# Substitutions in a minibinder against a Desulfovibrio phage head-tail adaptor

The target is a phage head-tail adaptor from Desulfovibrio, or possibly one domain of it.

Target sequence: MMDISFLLDGPDFCVSFTVLRRAETVDDKGRAGHSEEAQSMTGVVQPAGPRELERLPEGERDRETLSIYTRTPLRVGNVDAGTAADIVVYGGGRYTVSAVETWPGYTRALAQRERPLG

Starting minibinder sequence: SYFFNVDENGNVTPDDPDISEADMPALDLIAKLAKRLLEKRGITTSARVEAEIDKDGTLILYLYPKSLKKDDKFIYYLRPNQ

Backbone model:
């Protein structure tokens, strides 16, 4: 297996982006709420290619989708665990993380443009 | 060494069925890097790419743009600590 994770340490090839991470909370009265953290990350961000898009359901392949390589773990949502998907803020857009692969030394993710509220 | 084609958008177009699925994420990253390197030279065509890691961990990239003569190439040495 080729180890090229060091490419993610080079500032010339990486860009900065923000990750919004939400979690469910329960206050001391048992009421549900949310916390949100904003975290700066760096990585390689590019439009997703055709092979990458094949990992998505066919009806979702026409949304603007980013391919992201970064050192920091990203999360898809898990309703049973009370975790929302991470949101990537990049280039003036908001992209919801829809797929994550963990590899030695890096994370590969797909993030899809949030649909406008119509 | 890995040999593959990179299209005008930085996507891998593999013709080699022997490439492992475990290596595809790395090849996809290398393809995006290759596109960026060629763009810095003003080259926007597709390219053939040869990629190898030497024993010191250096990534050696041979980029063969479609816009150049056969076998003309650019060579990049990408070291972990450089």
């Amino acid at each position: 297996m080729m180890d090229i994770s060091f490419l993610l340490d080079g500032p010339d090839f990486c860009v900065s982006f923000t990750v919004l991470r939400r979690a469910e909370t329960v206050d001391d009265k048992g009421r549900a709420g949310h916390s949100e953290e904003a975290q700066s990350m760096t990585g390689v961000v590019q439009p997703a290619g055709p092979r990458e898009l094949e990992r998505l359901p066919e009806g979702e392949r026409d949304r603007e989708t980013l391919s992201i390589y970064t050192r920091t773990p990203l999360r898809v949502g898990n309703v049973d665990a009370g975790t929302a998907a991470d949101i990537v803020v990049y280039g003036g857009g908001r992209y919801t993380v829809s797929a994550v692969e963990t590899w030695p030394g890096y994370t590969r993710a797909l993030a899809q443009r949030e649909r406008p509220l119509g | 060494s890995y040999f593959f084609n990179v299209d005008e958008n930085g996507n891998v177009t593999p013709d080699d069925p022997d490439i492992s699925e475990a290596d595809m994420p790395a090849l996809d990253l290398i393809a995006k890097l290759a596109k960026r390197l060629l763009e810095k030279r003003g080259i926007t065509t597709s390219a053939r790419v040869e990629a190898e890691i030497d024993k010191d961990g250096t990534l050696i990239l041979y980029l063969y743009p479609k816009s150049l003569k056969k076998d003309d190439k650019f060579i990049y040495y990408l070291r972990p600590n450089q």

All structures and outcomes here come from computational prediction, and none reflects a measured affinity.

## Helix 1 and strand 1 of the binder

For the binder in complex with the target, K32I in helix 1 is predicted to enhance affinity over the starting design. The binder's Lys32 rests against target Gln46 and forms a salt bridge with Glu52. Isoleucine gives up that bridge, keeps Gln46 and adds the target's Phe13 and Val44. Elsewhere, binder Leu29 gains target Leu8, while binder Met24 loses target Arg51. A branched nonpolar side chain on this hydrophobic patch appears to be worth more than the charge pair. K32I is carried forward.

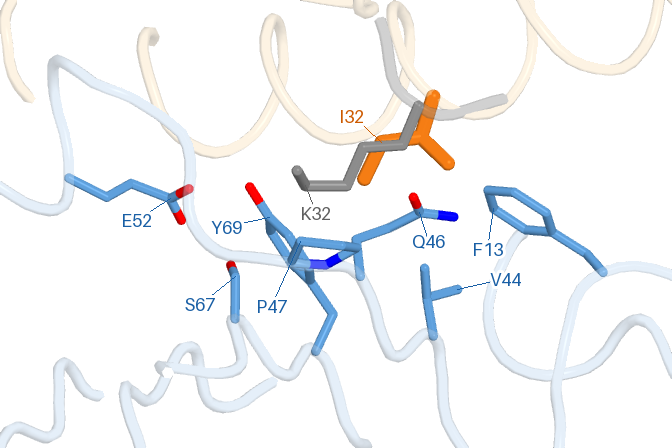
K32I, with the old side chain in gray, the new one in orange, and target residues including Phe13, Val44, Gln46 and Glu52 in blue. These views use one predicted model apiece and draw its polar contacts as dashes; a bond that most other predictions lack is treated as absent in the text.

The predicted effect of Y2Q, in strand 1, is affinity-enhancing. Tyrosine and glutamine both lie against target Met2, so the direct contact does not explain the gain. The differences arise in helix 1, where binder Ala22 meets target Met1, binder Ile30 meets target Met2, and binder Arg36 forms a hydrogen bond to the backbone of target Val45. The smaller side chain may let the target's N-terminus settle closer to the helix. Y2Q joins K32I in the best design so far.

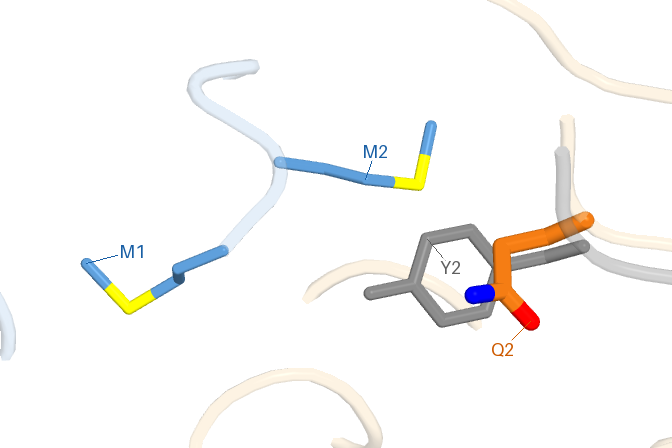
Y2Q beside target Met1 and Met2.

The I30F variant, altered in helix 1, is expected to bind the target far less strongly than the best design so far. Binder Ile30 touches target Met2 and Ile4, and phenylalanine reaches Leu7 as well. However, binder Gln2 loses target Met2, binder Asp23 loses its hydrogen bond to the Met2 backbone, and binder Pro25 loses target Tyr106. The ring probably takes up too much room and displaces the target's N-terminal segment. Ile30 is retained.

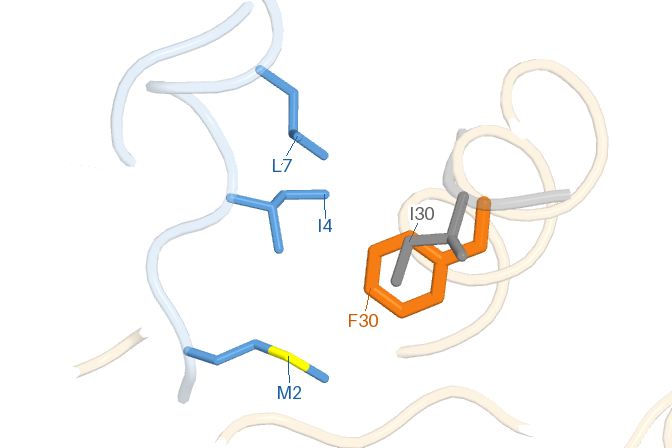
I30F with target Met2, Ile4 and Leu7.

In the modelled complex, P25V in helix 1 is an affinity-enhancing change. Binder Pro25 sits against target Trp103, Tyr106 and Arg108, and its backbone forms a hydrogen bond with target Tyr69. Valine keeps the packing without that bond. Binder Glu21 gains target Trp103, while binder Leu29 loses target Leu7 and binder Arg36 loses its bond to target Val45. Valine may offer a similarly compact nonpolar surface while freeing the backbone from the proline ring. P25V is carried forward with K32I+Y2Q.

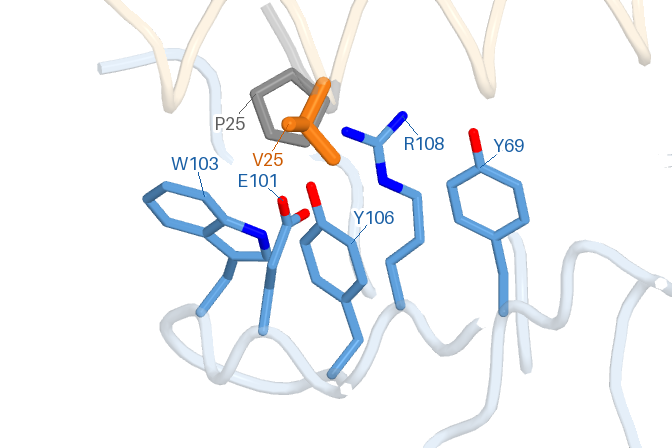
P25V among target Tyr69, Glu101, Trp103, Tyr106 and Arg108.

For A22E, near the start of helix 1, the prediction is affinity-neutral. Binder Ala22 contacts target Met1 and Trp103, and glutamate keeps both while extending to Pro104. Its carboxylate gains no salt bridge and can plausibly stay in solvent, which would make it tolerable without being useful. Ala22 stays.

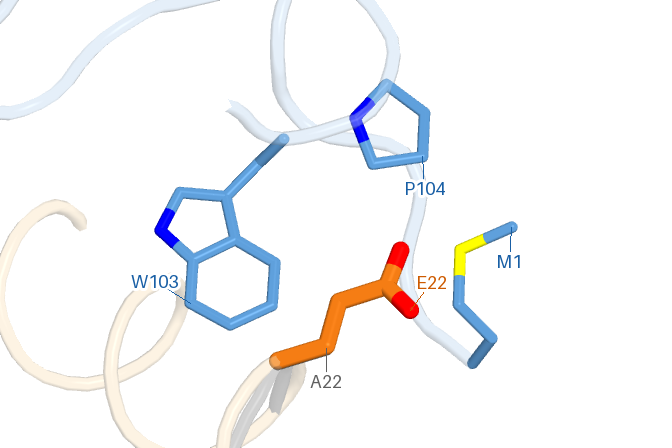
A22E near target Met1, Trp103 and Pro104.

## Strands 3 and 4 of the binder

Binding to the target is predicted to be much weaker with G57I, in strand 4, than for the best design so far. Both glycine and isoleucine only graze target Phe6. Farther away, target Phe13 loses binder Leu29, Ile32 and Arg36 as packing partners and gains Leu37. Binder Asp23 also picks up target Met1, and binder Arg36 bonds to the backbone of target Val45. The penalty seems indirect, perhaps a distortion of the strand that changes how the helix sits. Gly57 is kept.

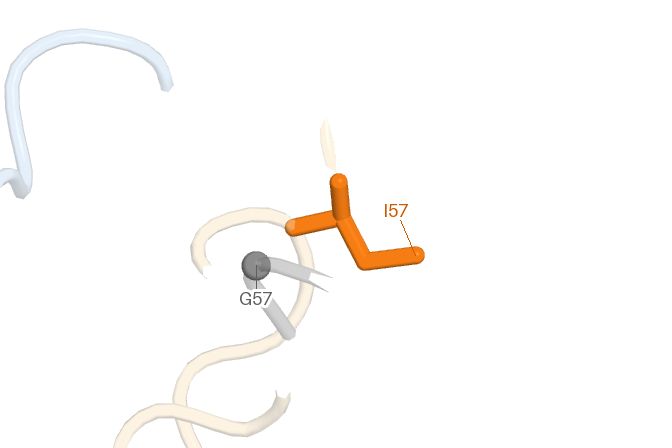
G57I, with no target residue close enough to be drawn.

Within the complex, L59F in strand 4 is computed to be an affinity-reducing change. Binder Leu59 nestles against target Ile4, Phe6 and Leu7, and phenylalanine has the same partners. The contacts alone therefore do not account for the loss, though a larger, flat ring may fit this hydrophobic cluster less well than leucine does. Leu59 remains.

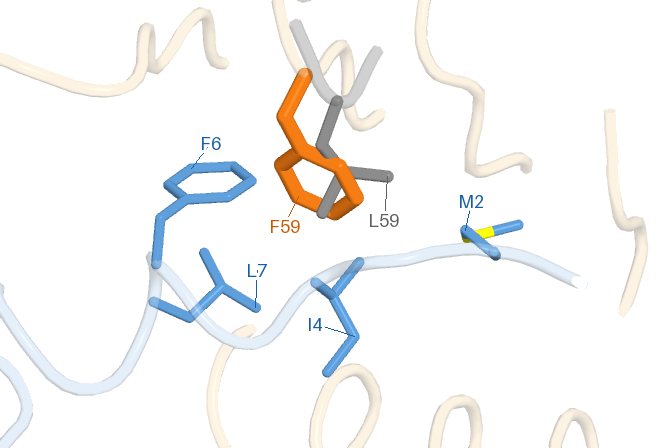
L59F facing target Met2, Ile4, Phe6 and Leu7.

The computed effect of I53Q, in strand 3, is affinity-neutral. Binder Ile53 makes a nonpolar contact with target Met2, which glutamine exchanges for a hydrogen bond to the backbone of target Asp3. Binder Gln2 also loses its contact with Met2. The new polar interaction appears roughly to offset the lost packing, and the substitution is not adopted.

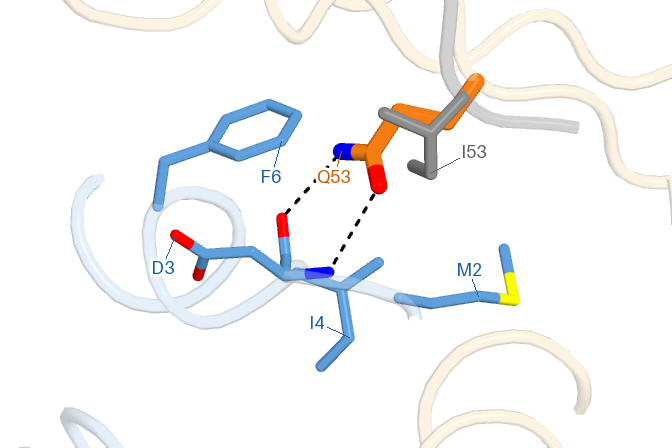
I53Q alongside target Met2, Asp3, Ile4 and Phe6.

## Helix 1, strand 4 and the C-terminal loop of the binder

The V25E variant is predicted to bind the target far more weakly than the best design so far. In helix 1, binder Val25 lies against target Trp103, Tyr106 and Arg108. Glutamate keeps Trp103 and Arg108 and forms a salt bridge with the latter, but it loses Tyr106 and comes close to the like charge of target Glu101. Repulsion and the cost of drawing a carboxylate out of water probably outweigh the bridge. Val25 is retained.

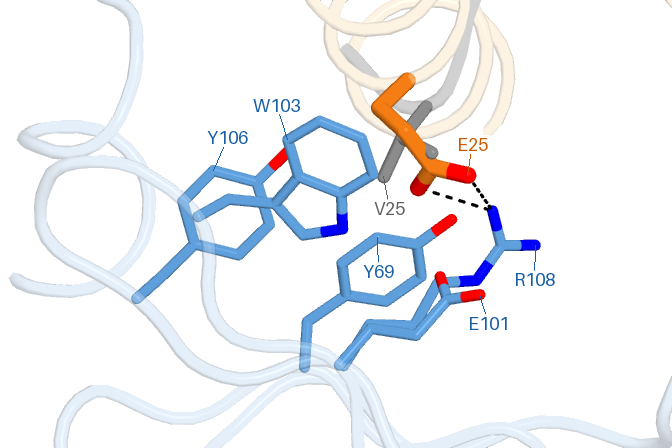
V25E with target Tyr69, Glu101, Trp103, Tyr106 and Arg108.

For the bound minibinder, G57W in strand 4 is predicted to reduce affinity. Tryptophan, like glycine, makes only marginal contact with target Phe6, so the contacts offer no explanation. Because the penalty is smaller than with isoleucine, size alone is unlikely to be the cause. The position may need a backbone conformation that suits glycine and is especially awkward for a beta-branched residue. Gly57 stays.

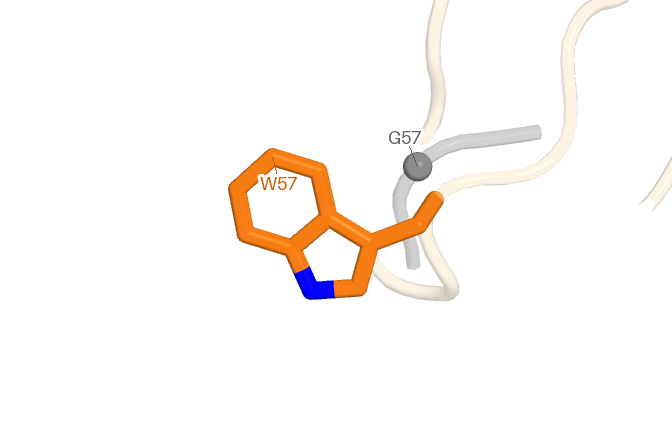
G57W, with no target residue near enough to appear.

The prediction for L33I, in helix 1, is affinity-neutral. Binder Leu33 touches target Leu7 and Phe13, whereas isoleucine touches only Phe13. That ring also trades its packing with binder Leu29, Ile32 and Arg36 for Leu37. Binder Asp23 gains target Met1, and binder Arg36 bonds to the backbone of target Val45. The same shifts accompany G57I, so they are unlikely by themselves to explain that variant's large loss. Leu33 is kept.

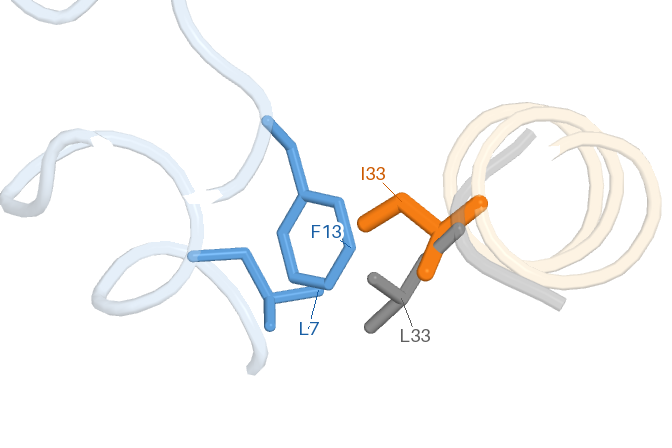
L33I next to target Leu7 and Phe13.

With R79V, in the C-terminal loop, the binder is expected to hold the target about as strongly as the best design so far does. Arginine and valine each just brush target Phe6. The side chain seems too peripheral for the loss of length and positive charge to matter. Arg79 remains.

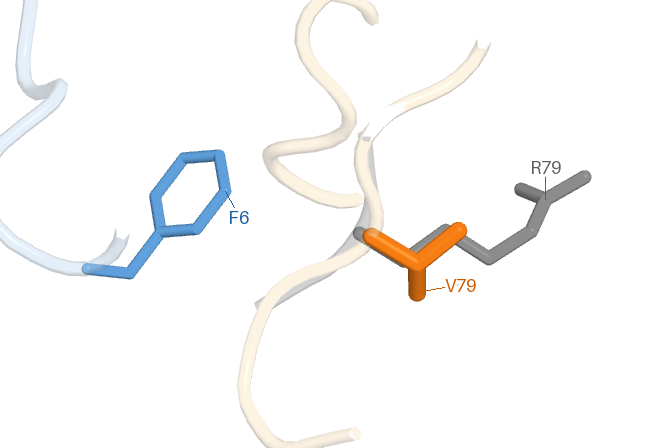
R79V near target Phe6.

In the modelled complex, V25M in helix 1 is a strongly affinity-reducing change. Methionine preserves valine's contacts with target Trp103, Tyr106 and Arg108 and adds Glu101, while binder Arg36 gains a hydrogen bond to the backbone of target Val45. These additions do not explain the loss. Taken with V25E, the result suggests a shallow site that suits a compact side chain and accommodates long, flexible ones poorly, whether charged or not. Val25 is kept.

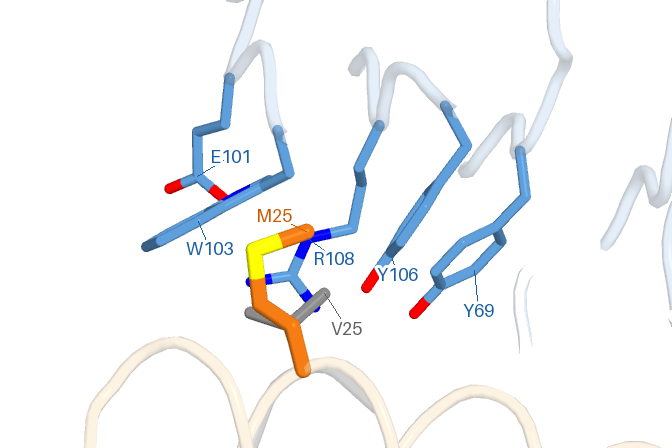
V25M amid target Tyr69, Glu101, Trp103, Tyr106 and Arg108.

The predicted effect of A26R, also in helix 1, is a large reduction in affinity. Binder Ala26 sits against target Ile4. Arginine keeps that contact, lies along target Met2 and forms a hydrogen bond to its backbone, but binder Asp23 loses its own bond to that backbone. The variant thus seems to swap one hydrogen bond for another while forcing a bulky, charged group into a tight nonpolar space. Ala26 is retained.

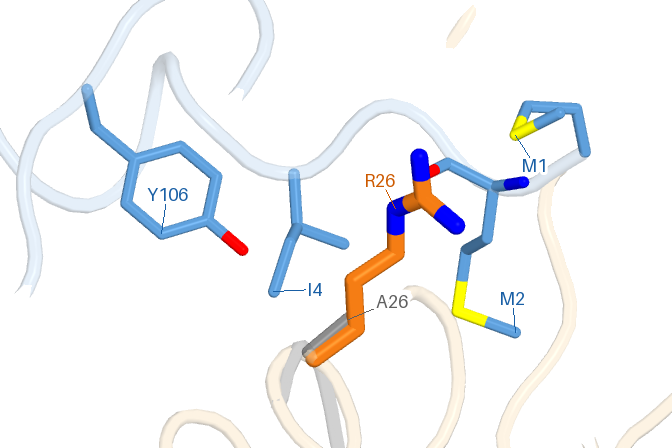
A26R with target Met1, Met2, Ile4 and Tyr106.

## Strand 5 of the binder and the adjoining loop

Target binding by the L78M variant is computed to be about as strong as that of the best design so far. In strand 5, binder Leu78 rests on target Phe6 and Leu7, and methionine does the same. The two side chains are similar in volume and both nonpolar, which may be all that this site requires. Leu78 stays.

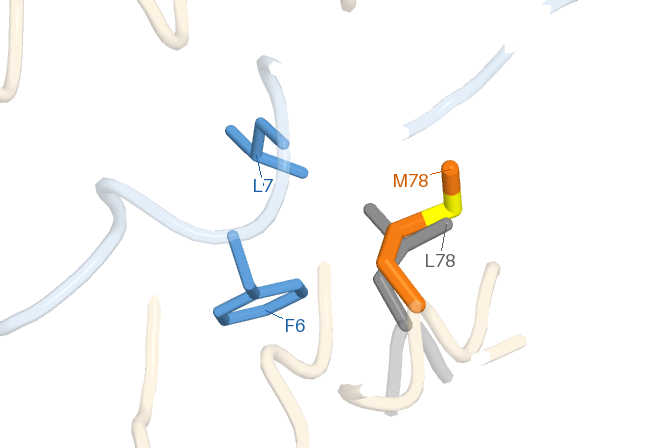
L78M against target Phe6 and Leu7.

For the binder in complex with the target, the loop substitution R79K is predicted to be affinity-neutral. Lysine keeps the positive charge and, like arginine, scarcely reaches target Phe6. Together with R79V, this suggests that the side chain contributes little to the interface. The substitution is not carried forward.

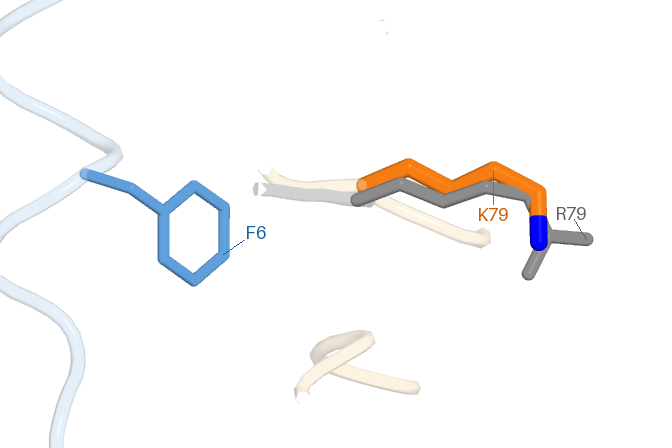
R79K beside target Phe6.

## The interface as a whole

The best design overall is Y2Q+P25V+K32I. It is predicted to bind far better than the starting design, and its interface is modelled with confidence.

Final sequence: SQFFNVDENGNVTPDDPDISEADMVALDLIAILAKRLLEKRGITTSARVEAEIDKDGTLILYLYPKSLKKDDKFIYYLRPNQ

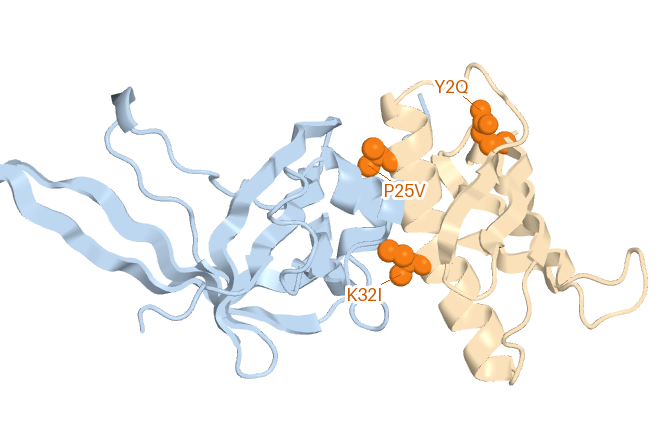
The whole final complex, with the target in pale blue, the binder in pale orange and the side chains of Y2Q+P25V+K32I as orange spheres.

The predictions favor a binder whose first helix presents aliphatic side chains of closely matched size. Position 25 does best with compact valine against target Trp103, Tyr106 and Arg108. At position 32, isoleucine on target Phe13, Val44, Gln46 and Tyr69 is preferred to a salt-bridging lysine. Binder Ala26 and Ile30 cover target Ile4, while binder Leu29 and Leu33 extend the nonpolar surface across target Leu7, Leu8 and Phe13.

Outside the helix, binder Leu59 and Leu78 cover target Phe6 and Leu7, and glutamine is favored over tyrosine at position 2, beside target Met2. Polar support comes from binder Asp28, paired with target Arg51 and Arg108, and from binder Asp23 and Arg36, bonded to the target backbone at Met2 and Phe13, although no variant tests these positions. Binder positions 22, 33, 53, 78 and 79 tolerate the substitutions tried without benefit.

The predictions disfavor phenylalanine at binder positions 30 and 59, long or charged side chains at 25, arginine at 26, and bulky replacements for Gly57. At positions 25, 26 and 30 in particular, they favor a nonpolar side chain of modest size over a larger one that offers an extra contact, hydrogen bond or salt bridge.